The starting design is an 81-residue minibinder aimed at a SnoaL-like protein from Flavobacteriaceae, possibly one domain of a longer chain.

Target: MKTNLQDLGKAYLSYLELNETQKIIDLFTEDGIVNSPIYGIMPASEFFNTLSTDTSNSKLKLLGIFVDPNATRIVLYFNYEWTLANQDKVKFDVVDVMTFDAENKIVSLHIIYDTVKSKGAVDKLKQQS

Starting design: SNYSSEDDDEDFLIRIADAMIEELEKKGLKEYAEEFKEKKKKFLENKNLGNEEGIKQLISIFKLFVKAQKKGNITFYFVSS

A model of the two together, with the target as the first chain:
């Protein structure tokens, strides 16, 4: 069970780096949600389509996975080098709290990172569009 | 099964941080453990995930642990108590 959830977390990060947006969405339940520090709370399909639109490249380095064997949650800790659609680049560490249902589908993803650089970069991108 | 959605992500992250401190102390990395406790204290004082400073402290906790793992050759398997 724990190994299976770790593999799902790694698959998510791989799909995110490869811009396999539909494969990411397919990891979620139909009603699955994402809580993002920049984009807010929204359905997973809406979030990852929005992220794909705003992104030209993603480079990720997995730093750690933390598993609670008595609960259906994991934490992914990774470095994200985010190149936005306007080619601006920001780099930061991310903590993801990923919650699964009994069928190992993601019901919620809570994305946590320091927005000091990413907020300004996103605001600039939106002003240019 | 339905492990409660009432268990919030902040409580889970705090339990992870406590497990990290315990592991560092077991490995004799006391200077890292003390720095960890200070960062955890600041995280809690800044309303956990309620503001940017609390988030900064959380991220620094994970960054510090990965740094300590490399130095201490720690293989970490978290078990909630």
């Amino acid at each position: 069970m724990k190994t299976n959830l770790q593999d799902l977390g790694k698959a998510y990060l791989s799909y995110l780096e490869l811009n396999e947006t539909q494969k990411i969405i397919d990891l979620f339940t139909e009603d699955g949600i994402v809580n993002s520090p920049i984009y807010g709370i929204m359905p997973a399909s809406e979030f990852f389509n929005t992220l794909s639109t705003d992104t030209s490249n993603s480079k990720l380095k997995l730093l750690g996975i933390f598993v609670d064997p008595n609960a259906t949650r994991i934490v992914l800790y990774f470095n994200y080098e985010w190149t936005l659609a306007n080619q601006d680049k920001v780099k930061f560490d991310v903590v993801d709290v990923m919650t699964f249902d009994a069928e190992n589908k993601i019901v919620s993803l809570h994305i946590i990172y320091d927005t000091v650089k990413s907020k300004g970069a996103v605001d600039k991108l939106k002003q240019q569009s | 099964s339905n492990y409660s959605s009432e268990d919030d992500d902040e409580d889970f992250l705090i339990r992870i941080a406590d497990a990290m401190i315990e592991e560092l102390e077991k490995k004799g990395l006391k200077e890292y453990a003390e720095e960890f406790k200070e960062k955890k204290k600041k995280f809690l004082e800044n309303k956990n995930l309620g503001n940017e400073e609390g988030i900064k402290q959380l991220i620094s906790i994970f960054k510090l642990f990965v740094k300590a793992q490399k130095k201490g050759n720690i293989t970490f398997y978290f078990v909630s108590s």

The binder lays its first and third helices across the target's β-strands. From the first, Phe12, Leu13, Ile16 and Met20 cover a patch that includes the target's Phe66, Val75 and Val97. From the third, Ile55, Leu58, Ile59 and Phe62 extend that cover to the target's Val95 and Ile112. A short binder strand near the C-terminus lies by the target's Val67.

Every structure and binding effect here is a computed prediction, not a measurement. Each design mutates the parent, meaning the best design so far, and is compared with it. Mutated positions are always the binder's.

## Design 1: Asp7 and Phe78

What happens with glutamate in place of Asp7 and asparagine in place of Phe78? Asp7 has no lasting contact with the target, while Phe78 rests on the target's Val67.

Prediction: The pair is neutral, and the parent stays. Glu7 forms a salt bridge and a backbone hydrogen bond with the target's Arg73, while Asn78 only grazes the surface. Gain and loss may cancel.

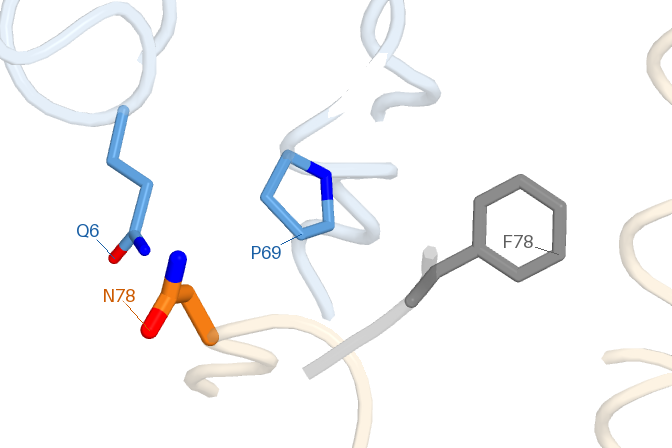
Asparagine in place of Phe78 near the target's Gln6 and Pro69, with the old side chain gray, the new one orange and target residues blue. Throughout, dashed lines are the polar contacts of just the one model drawn; some don't hold up in repeat predictions, and the text doesn't count them.

## Design 2: Asp7 and Asp8

What about asparagine in place of Asp7 and glutamate in place of Asp8? Of the two, only Asp8 engages the target, through a backbone hydrogen bond with Arg73.

Prediction: The design ranks level with the parent and is set aside. Asn7 stays free, and Glu8 makes a salt bridge to the same arginine, apparently an even trade.

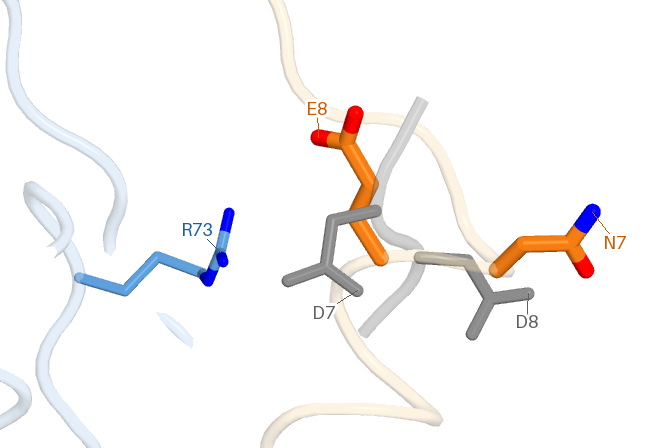
Asparagine in place of Asp7 and glutamate in place of Asp8, with the target's Arg73.

## Design 3: Phe76

How does lysine fare in place of Phe76, a loop residue lying against the target's Phe66?

Prediction: The mutation is computed to be favorable, and this design becomes the parent. Lys76 finds no stable partner, and the binder's Phe12 loses touch with the target's Asp68. The contacts do not explain the gain.

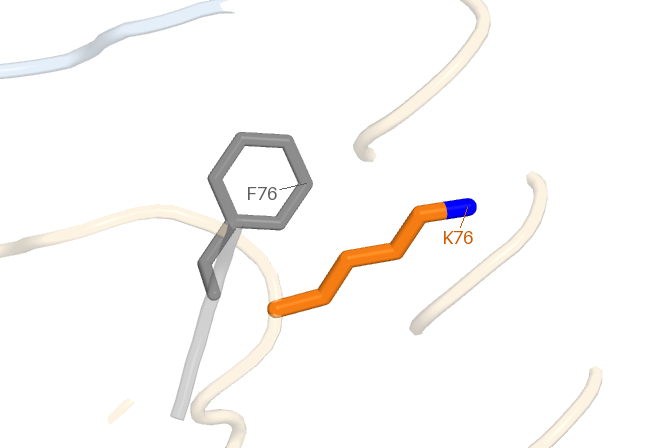
Lysine in place of Phe76, with no target residue close enough to draw.

## Design 4: Leu58

What does lysine do in place of Leu58, which sits in the third helix against the target's Val95 and Ile112?

Prediction: It is strongly deleterious and is dropped. Lys58 keeps only the Ile112 contact, and the binder's Leu13, Leu49 and Ile59 all lose hydrophobic contacts. Burying a charge means stripping away its water, a cost that probably unsettles the whole patch.

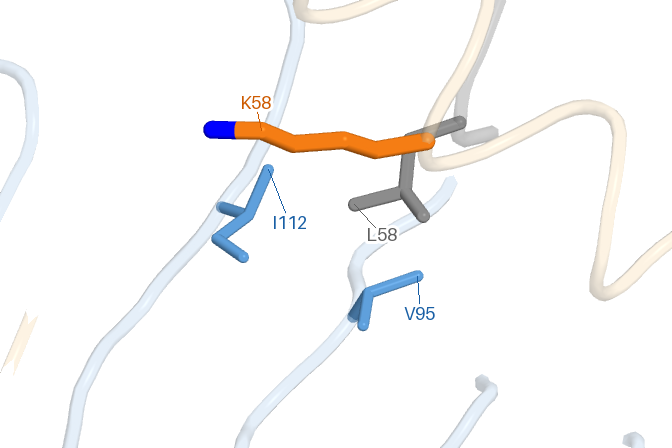
Lysine in place of Leu58, with the target's Val95 and Ile112.

## Design 5: Ser5

Does aspartate in place of Ser5 matter? This loop serine just brushes the target's Ser108.

Prediction: The ranking is essentially unchanged, so the parent stands. Asp5 makes no lasting contact, and its charge likely faces water.

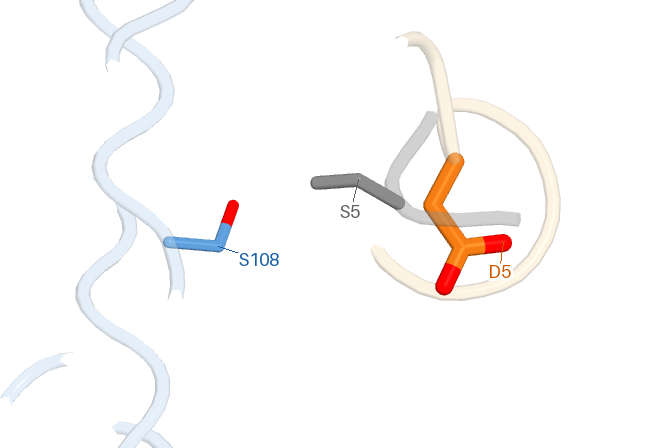
Aspartate in place of Ser5, near the target's Ser108.

## Design 6: Asp9

What follows from serine in place of Asp9? This first-helix aspartate forms a salt bridge with the target's Arg73, touches Val97 and hydrogen-bonds to His110.

Prediction: The mutation is neutral and is not kept. Ser9 preserves the Val97 contact and the His110 hydrogen bond, which suggests the salt bridge is dispensable.

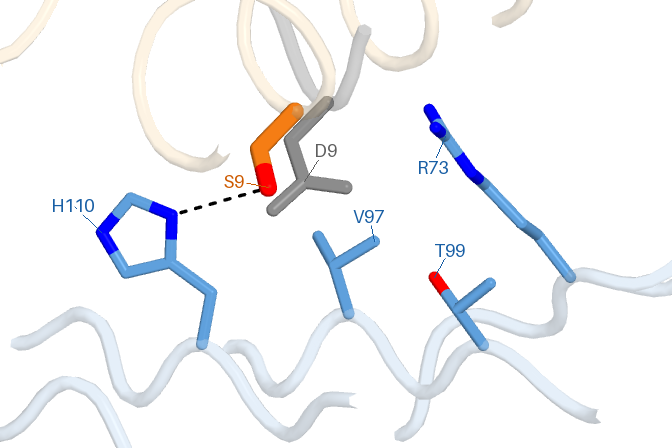
Serine in place of Asp9, with the target's Arg73, Val97, Thr99 and His110.

## Design 7: Leu49 and Tyr77

What if the binder carries tyrosine in place of Leu49 and glutamine in place of Tyr77? The loop leucine meets the target's Ile112, and the strand tyrosine meets its Val67.

Prediction: This design ranks lower and is discarded. Tyr49 lets go of the target, and Gln77 only skims the target's Gly64 to Phe66. Either lost hydrophobic contact could be responsible.

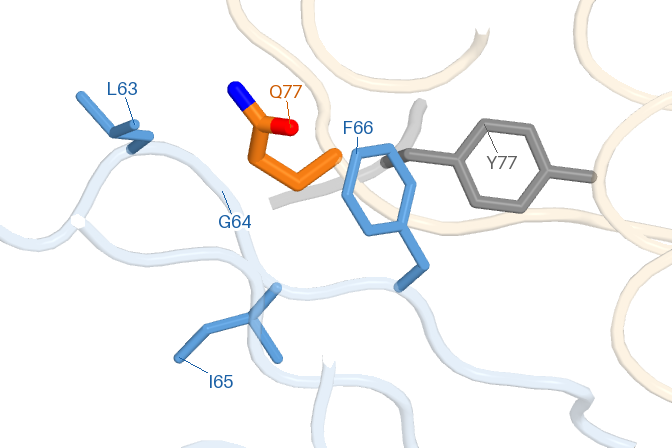
Glutamine in place of Tyr77, with the target's Leu63, Gly64, Ile65 and Phe66.

## Design 8: Arg15 and Glu52

How do glutamate in place of Arg15 and tryptophan in place of Glu52 fare? Arg15 forms a salt bridge with the target's Asp68, and Glu52 lightly touches its Thr115.

Prediction: The pair is computed to be unfavorable, leaving the parent in place. Trp52 reaches the target's Asp114, while Glu15 has no partner. Repulsion from the target's Asp68 is plausible, though the tryptophan may also contribute.

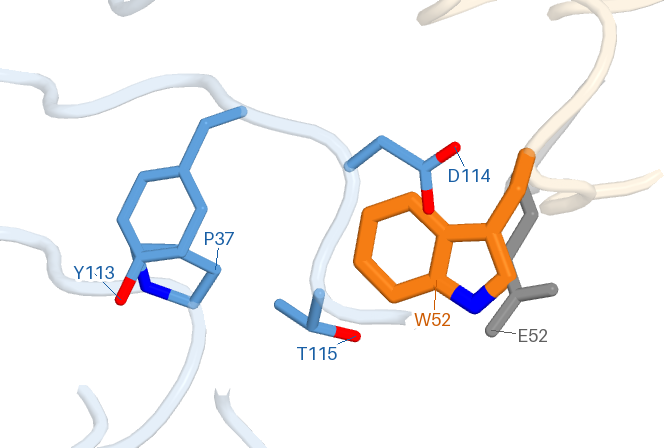
Tryptophan in place of Glu52, with the target's Pro37, Tyr113, Asp114 and Thr115.

## Design 9: Glu6 and Ser80

What comes of tyrosine in place of Glu6 and glutamate in place of Ser80? Glu6 grazes the target's Asn35 and His110, and Ser80 rests against its Leu62 and Ile65.

Prediction: The design ranks about the same and is not adopted. Tyr6 leans on the target's His110. Glu80 adds a salt bridge with the target's Lys10 and a main-chain hydrogen bond with its Ile65. These contacts at the rim may do little more than replace water.

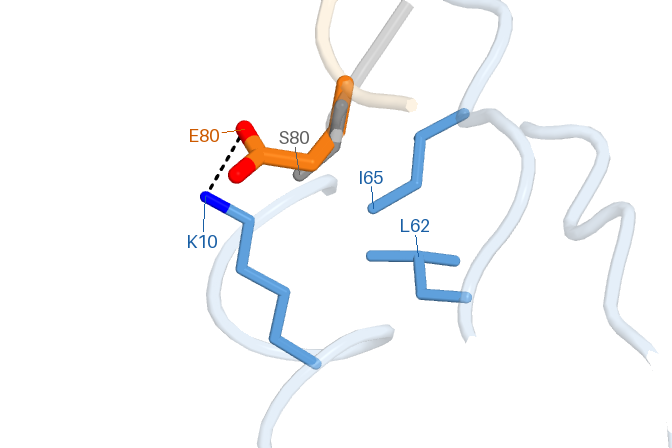
Glutamate in place of Ser80, with the target's Lys10, Leu62 and Ile65.

## Design 10: Asp8 and Phe78

What about arginine in place of Asp8 and aspartate in place of Phe78? In the parent, Asp8 makes a salt bridge with the target's Arg73, and Phe78 touches its Gln6.

Prediction: The combination is neutral, and the parent remains. Arg8 hardly reaches the target's Arg73, and Asp78 disengages, so neither original contact looks essential.

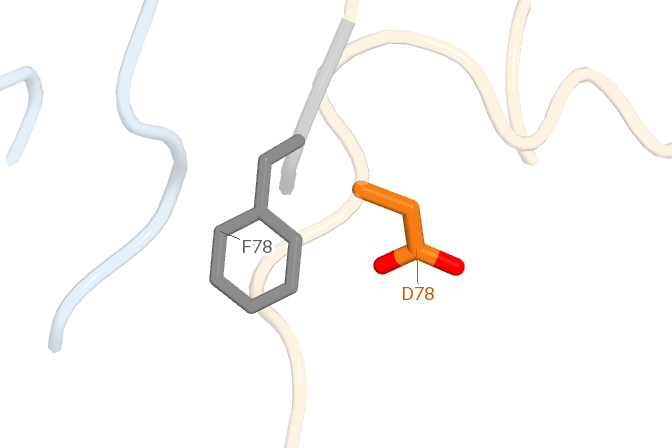
Aspartate in place of Phe78, with no target residue near enough to show.

## Design 11: Ile59 and Val79

How does the binder respond to leucine in place of both Ile59 and Val79? Ile59 contacts the target's Asp93 and Val95, while Val79 skims its Leu63 to Phe66.

Prediction: There is no clear change in rank, and neither mutation is kept. Leu59 holds the target's Val95 and reaches Val94, Tyr113 and Asp114. Leu79 touches the target's Gln6 and makes a main-chain hydrogen bond with Ile65. Both sites stay hydrophobic, which may be enough.

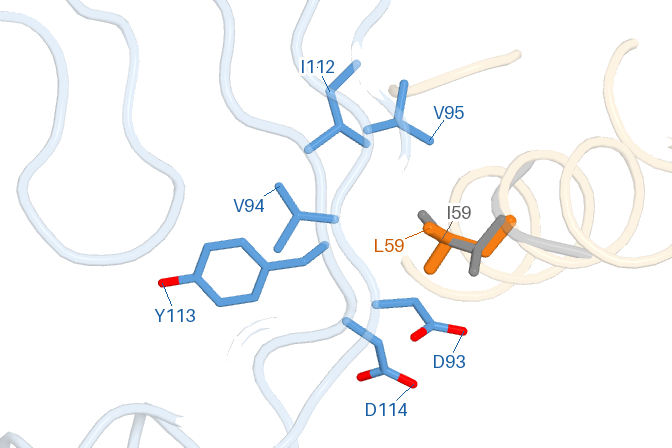
Leucine in place of Ile59, with target residues including Val94, Val95, Tyr113 and Asp114.

## Design 12: Ile55 and Tyr77

What happens with valine in place of Ile55 and tryptophan in place of the binder's Tyr77? Ile55 spans the target's Ile112, Tyr113 and Asp114, and the tyrosine lies on its Val67.

Prediction: These mutations are neutral together and are left behind. Val55 still covers the target's Ile112 and Tyr113, probably the contacts that matter, while Trp77 merely brushes its Phe66.

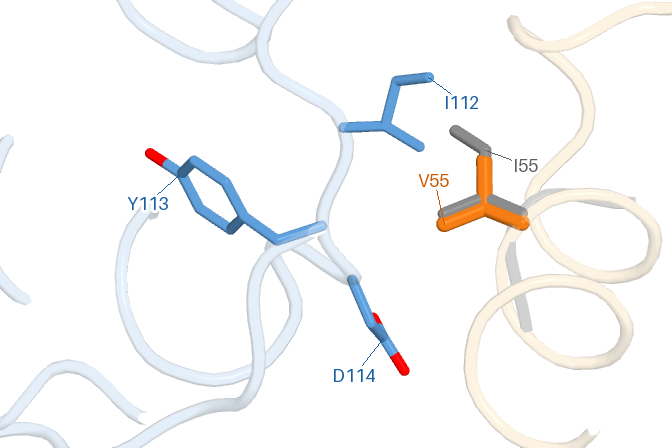
Valine in place of Ile55, with the target's Ile112, Tyr113 and Asp114.

## Design 13: Glu6 and Arg15

What do lysine in place of Glu6 and methionine in place of Arg15 do? Glu6 sits loosely by the target's Asn35 and His110, and Arg15 pairs with its Asp68.

Prediction: The design ranks alongside the parent, which stays. Lys6 and Met15 only graze the target's His110 and Asp68, respectively. Losing this salt bridge seems tolerable, so design 8 more likely suffered from its added negative charge or its tryptophan.

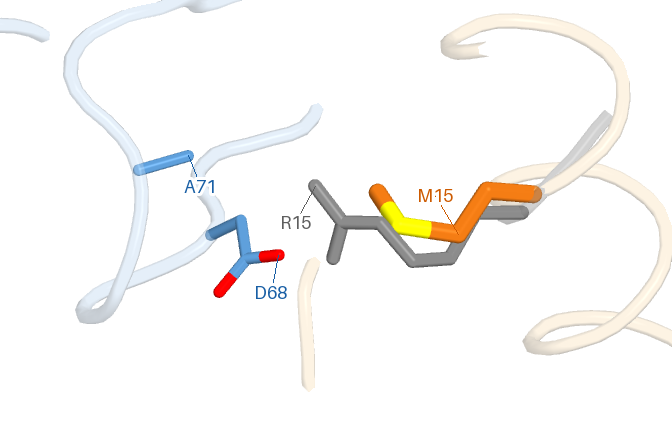
Methionine in place of Arg15, with the target's Asp68 and Ala71.

## Design 14: Ser1 and Phe12

What is the effect of glycine in place of Ser1 and tryptophan in place of Phe12? Ser1 is free, while Phe12 nestles against the target's Arg73, Val75 and Val97.

Prediction: The pair is deleterious and is dropped. Gly1 stays free. Trp12 adds contacts with the target's Ala71 and Ile74, but the binder's Lys56 parts from the target's Asp114. The larger ring may shift how the helices sit, although it is not tested alone.

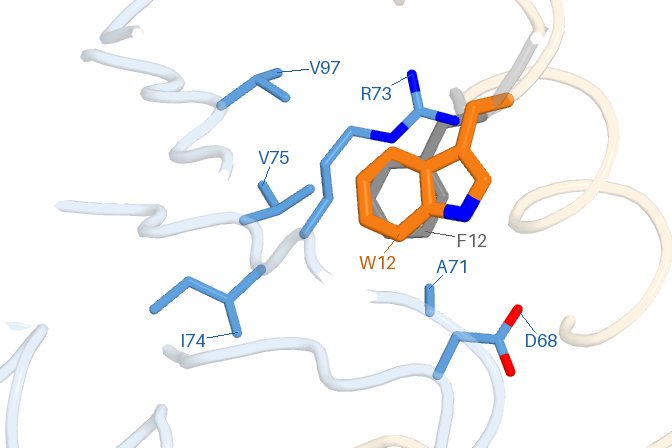
Tryptophan in place of Phe12, with target residues including Ala71, Arg73, Ile74, Val75 and Val97.

## Design 15: Asp8 and Ser80

What if arginine goes in place of Asp8 and leucine in place of Ser80? Asp8 pairs with the target's Arg73, and Ser80 lies by its Leu62 and Ile65.

Prediction: This design ranks higher and becomes the parent. Arg8 makes a backbone hydrogen bond with the target's Arg73. Leu80 settles on the target's Val67 and Asp68, with a main-chain hydrogen bond to Val67, and the binder's Lys76 now touches the target's Leu63. The C-terminal strand seems to sit better in a shifted position, but neither mutation can be credited alone.

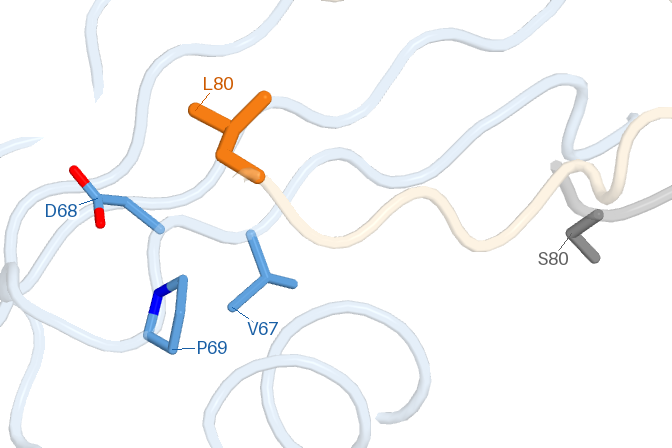
Leucine in place of Ser80, with the target's Val67, Asp68 and Pro69.

## Design 16: Ile55 and Ile59

How do alanine in place of Ile55 and glutamine in place of Ile59 fare? Ile55 covers the target's Ile112 and Tyr113, and Ile59 covers its Val95.

Prediction: They are computed to be unfavorable and are not kept. Ala55 reaches only the target's Tyr113, and Gln59 leaves Val95 for Asp93. Thinner hydrophobic cover is the likely cost.

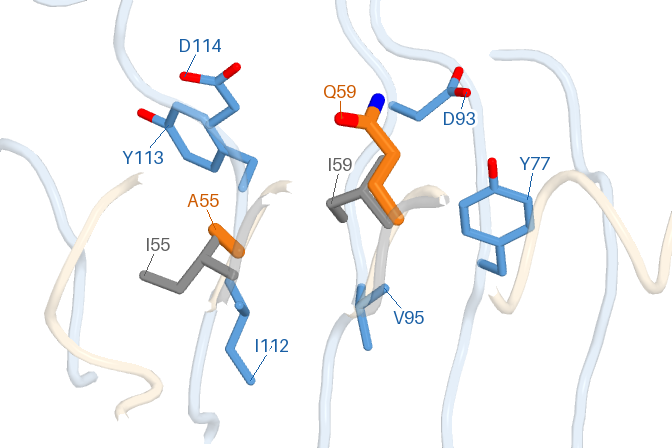
Alanine in place of Ile55 and glutamine in place of Ile59, with target residues including Asp93, Val95, Ile112 and Tyr113.

## Design 17: Ile55 and Lys76

What about alanine in place of Ile55 with proline in place of Lys76? Ile55 meets the target's Ile112 and Tyr113. Lys76 touches the target's Leu63 and shares a main-chain hydrogen bond with its Ile65.

Prediction: The design ranks lower, so the parent holds. Ala55 again misses the target's Ile112, and Pro76, which has no backbone NH to donate, loses the hydrogen bond. Either could explain the drop.

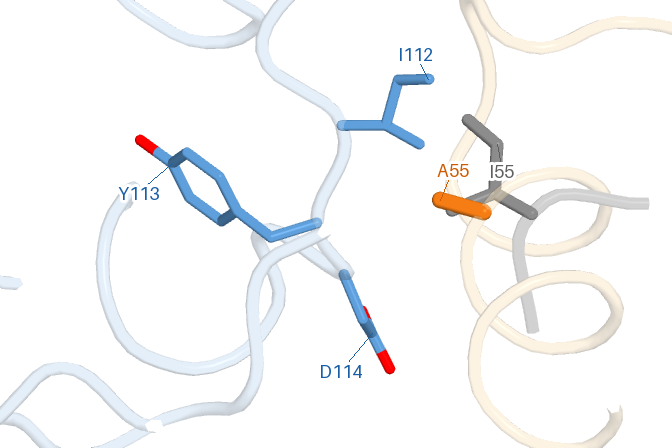
Alanine in place of Ile55, with the target's Ile112, Tyr113 and Asp114.

## Design 18: Ile59

What does glutamine in place of Ile59 do by itself? The isoleucine sits on the target's Val95.

Prediction: The mutation is deleterious and is set aside. Gln59 hydrogen-bonds to the backbone of the target's Asp93 and Ile112 but abandons Val95. Since leucine is tolerated here, the site appears to favor a hydrophobic side chain over new hydrogen bonds.

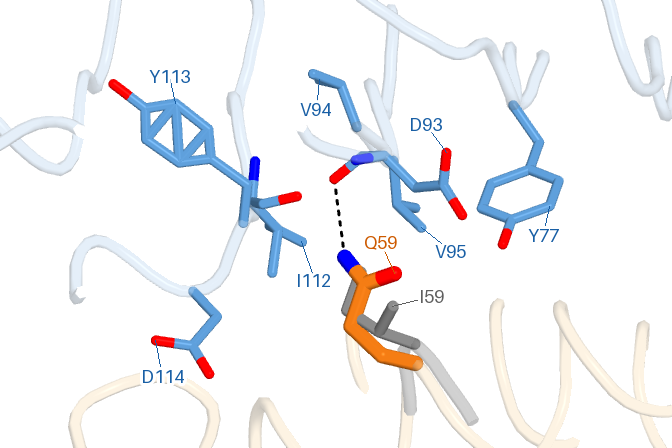
Glutamine in place of Ile59, with target residues including Asp93, Val95 and Ile112.

## What this target wants

The best design overall is design 15, with arginine in place of Asp8, lysine in place of Phe76 and leucine in place of Ser80. It ranks higher than the start, and its interface is predicted with confidence.

Final design: SNYSSEDRDEDFLIRIADAMIEELEKKGLKEYAEEFKEKKKKFLENKNLGNEEGIKQLISIFKLFVKAQKKGNITKYFVLS

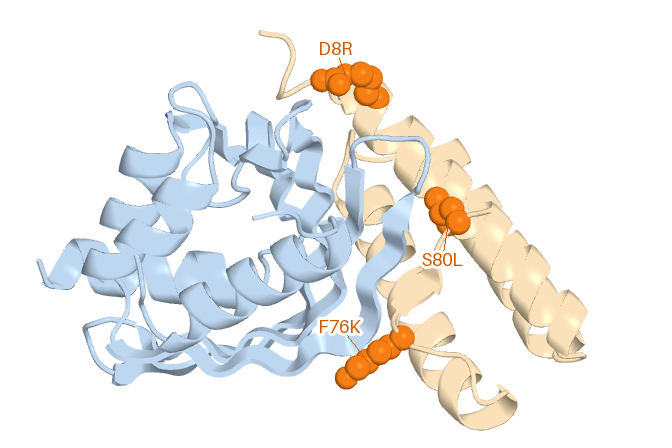
The final complex, with the target pale blue, the binder pale orange and side chains that differ from the start as orange spheres.

The predictions favor hydrophobic cover over the target's strands, especially Val95 and Ile112. On the binder, that means leucine at 58, isoleucine or leucine at 59, isoleucine or valine at 55, and probably phenylalanine at 12. The binder's Leu13, Ile16, Met20, Phe62 and Phe65 complete the patch, though none is varied here.

At the edge, the favored design pairs its C-terminal strand with the backbone of the target's Ile65 and Val67, flanked by the binder's Lys76 and Leu80. Salt bridges from binder positions 8, 9 and 15 appear optional.

Above all, the predictions argue against lysine at binder position 58, and then against glutamine at 59. Alanine at 55, tryptophan at 12 or 52, glutamate at 15, tyrosine at 49, proline at 76 and glutamine at 77 also merit caution, though each ranks lower only alongside another mutation.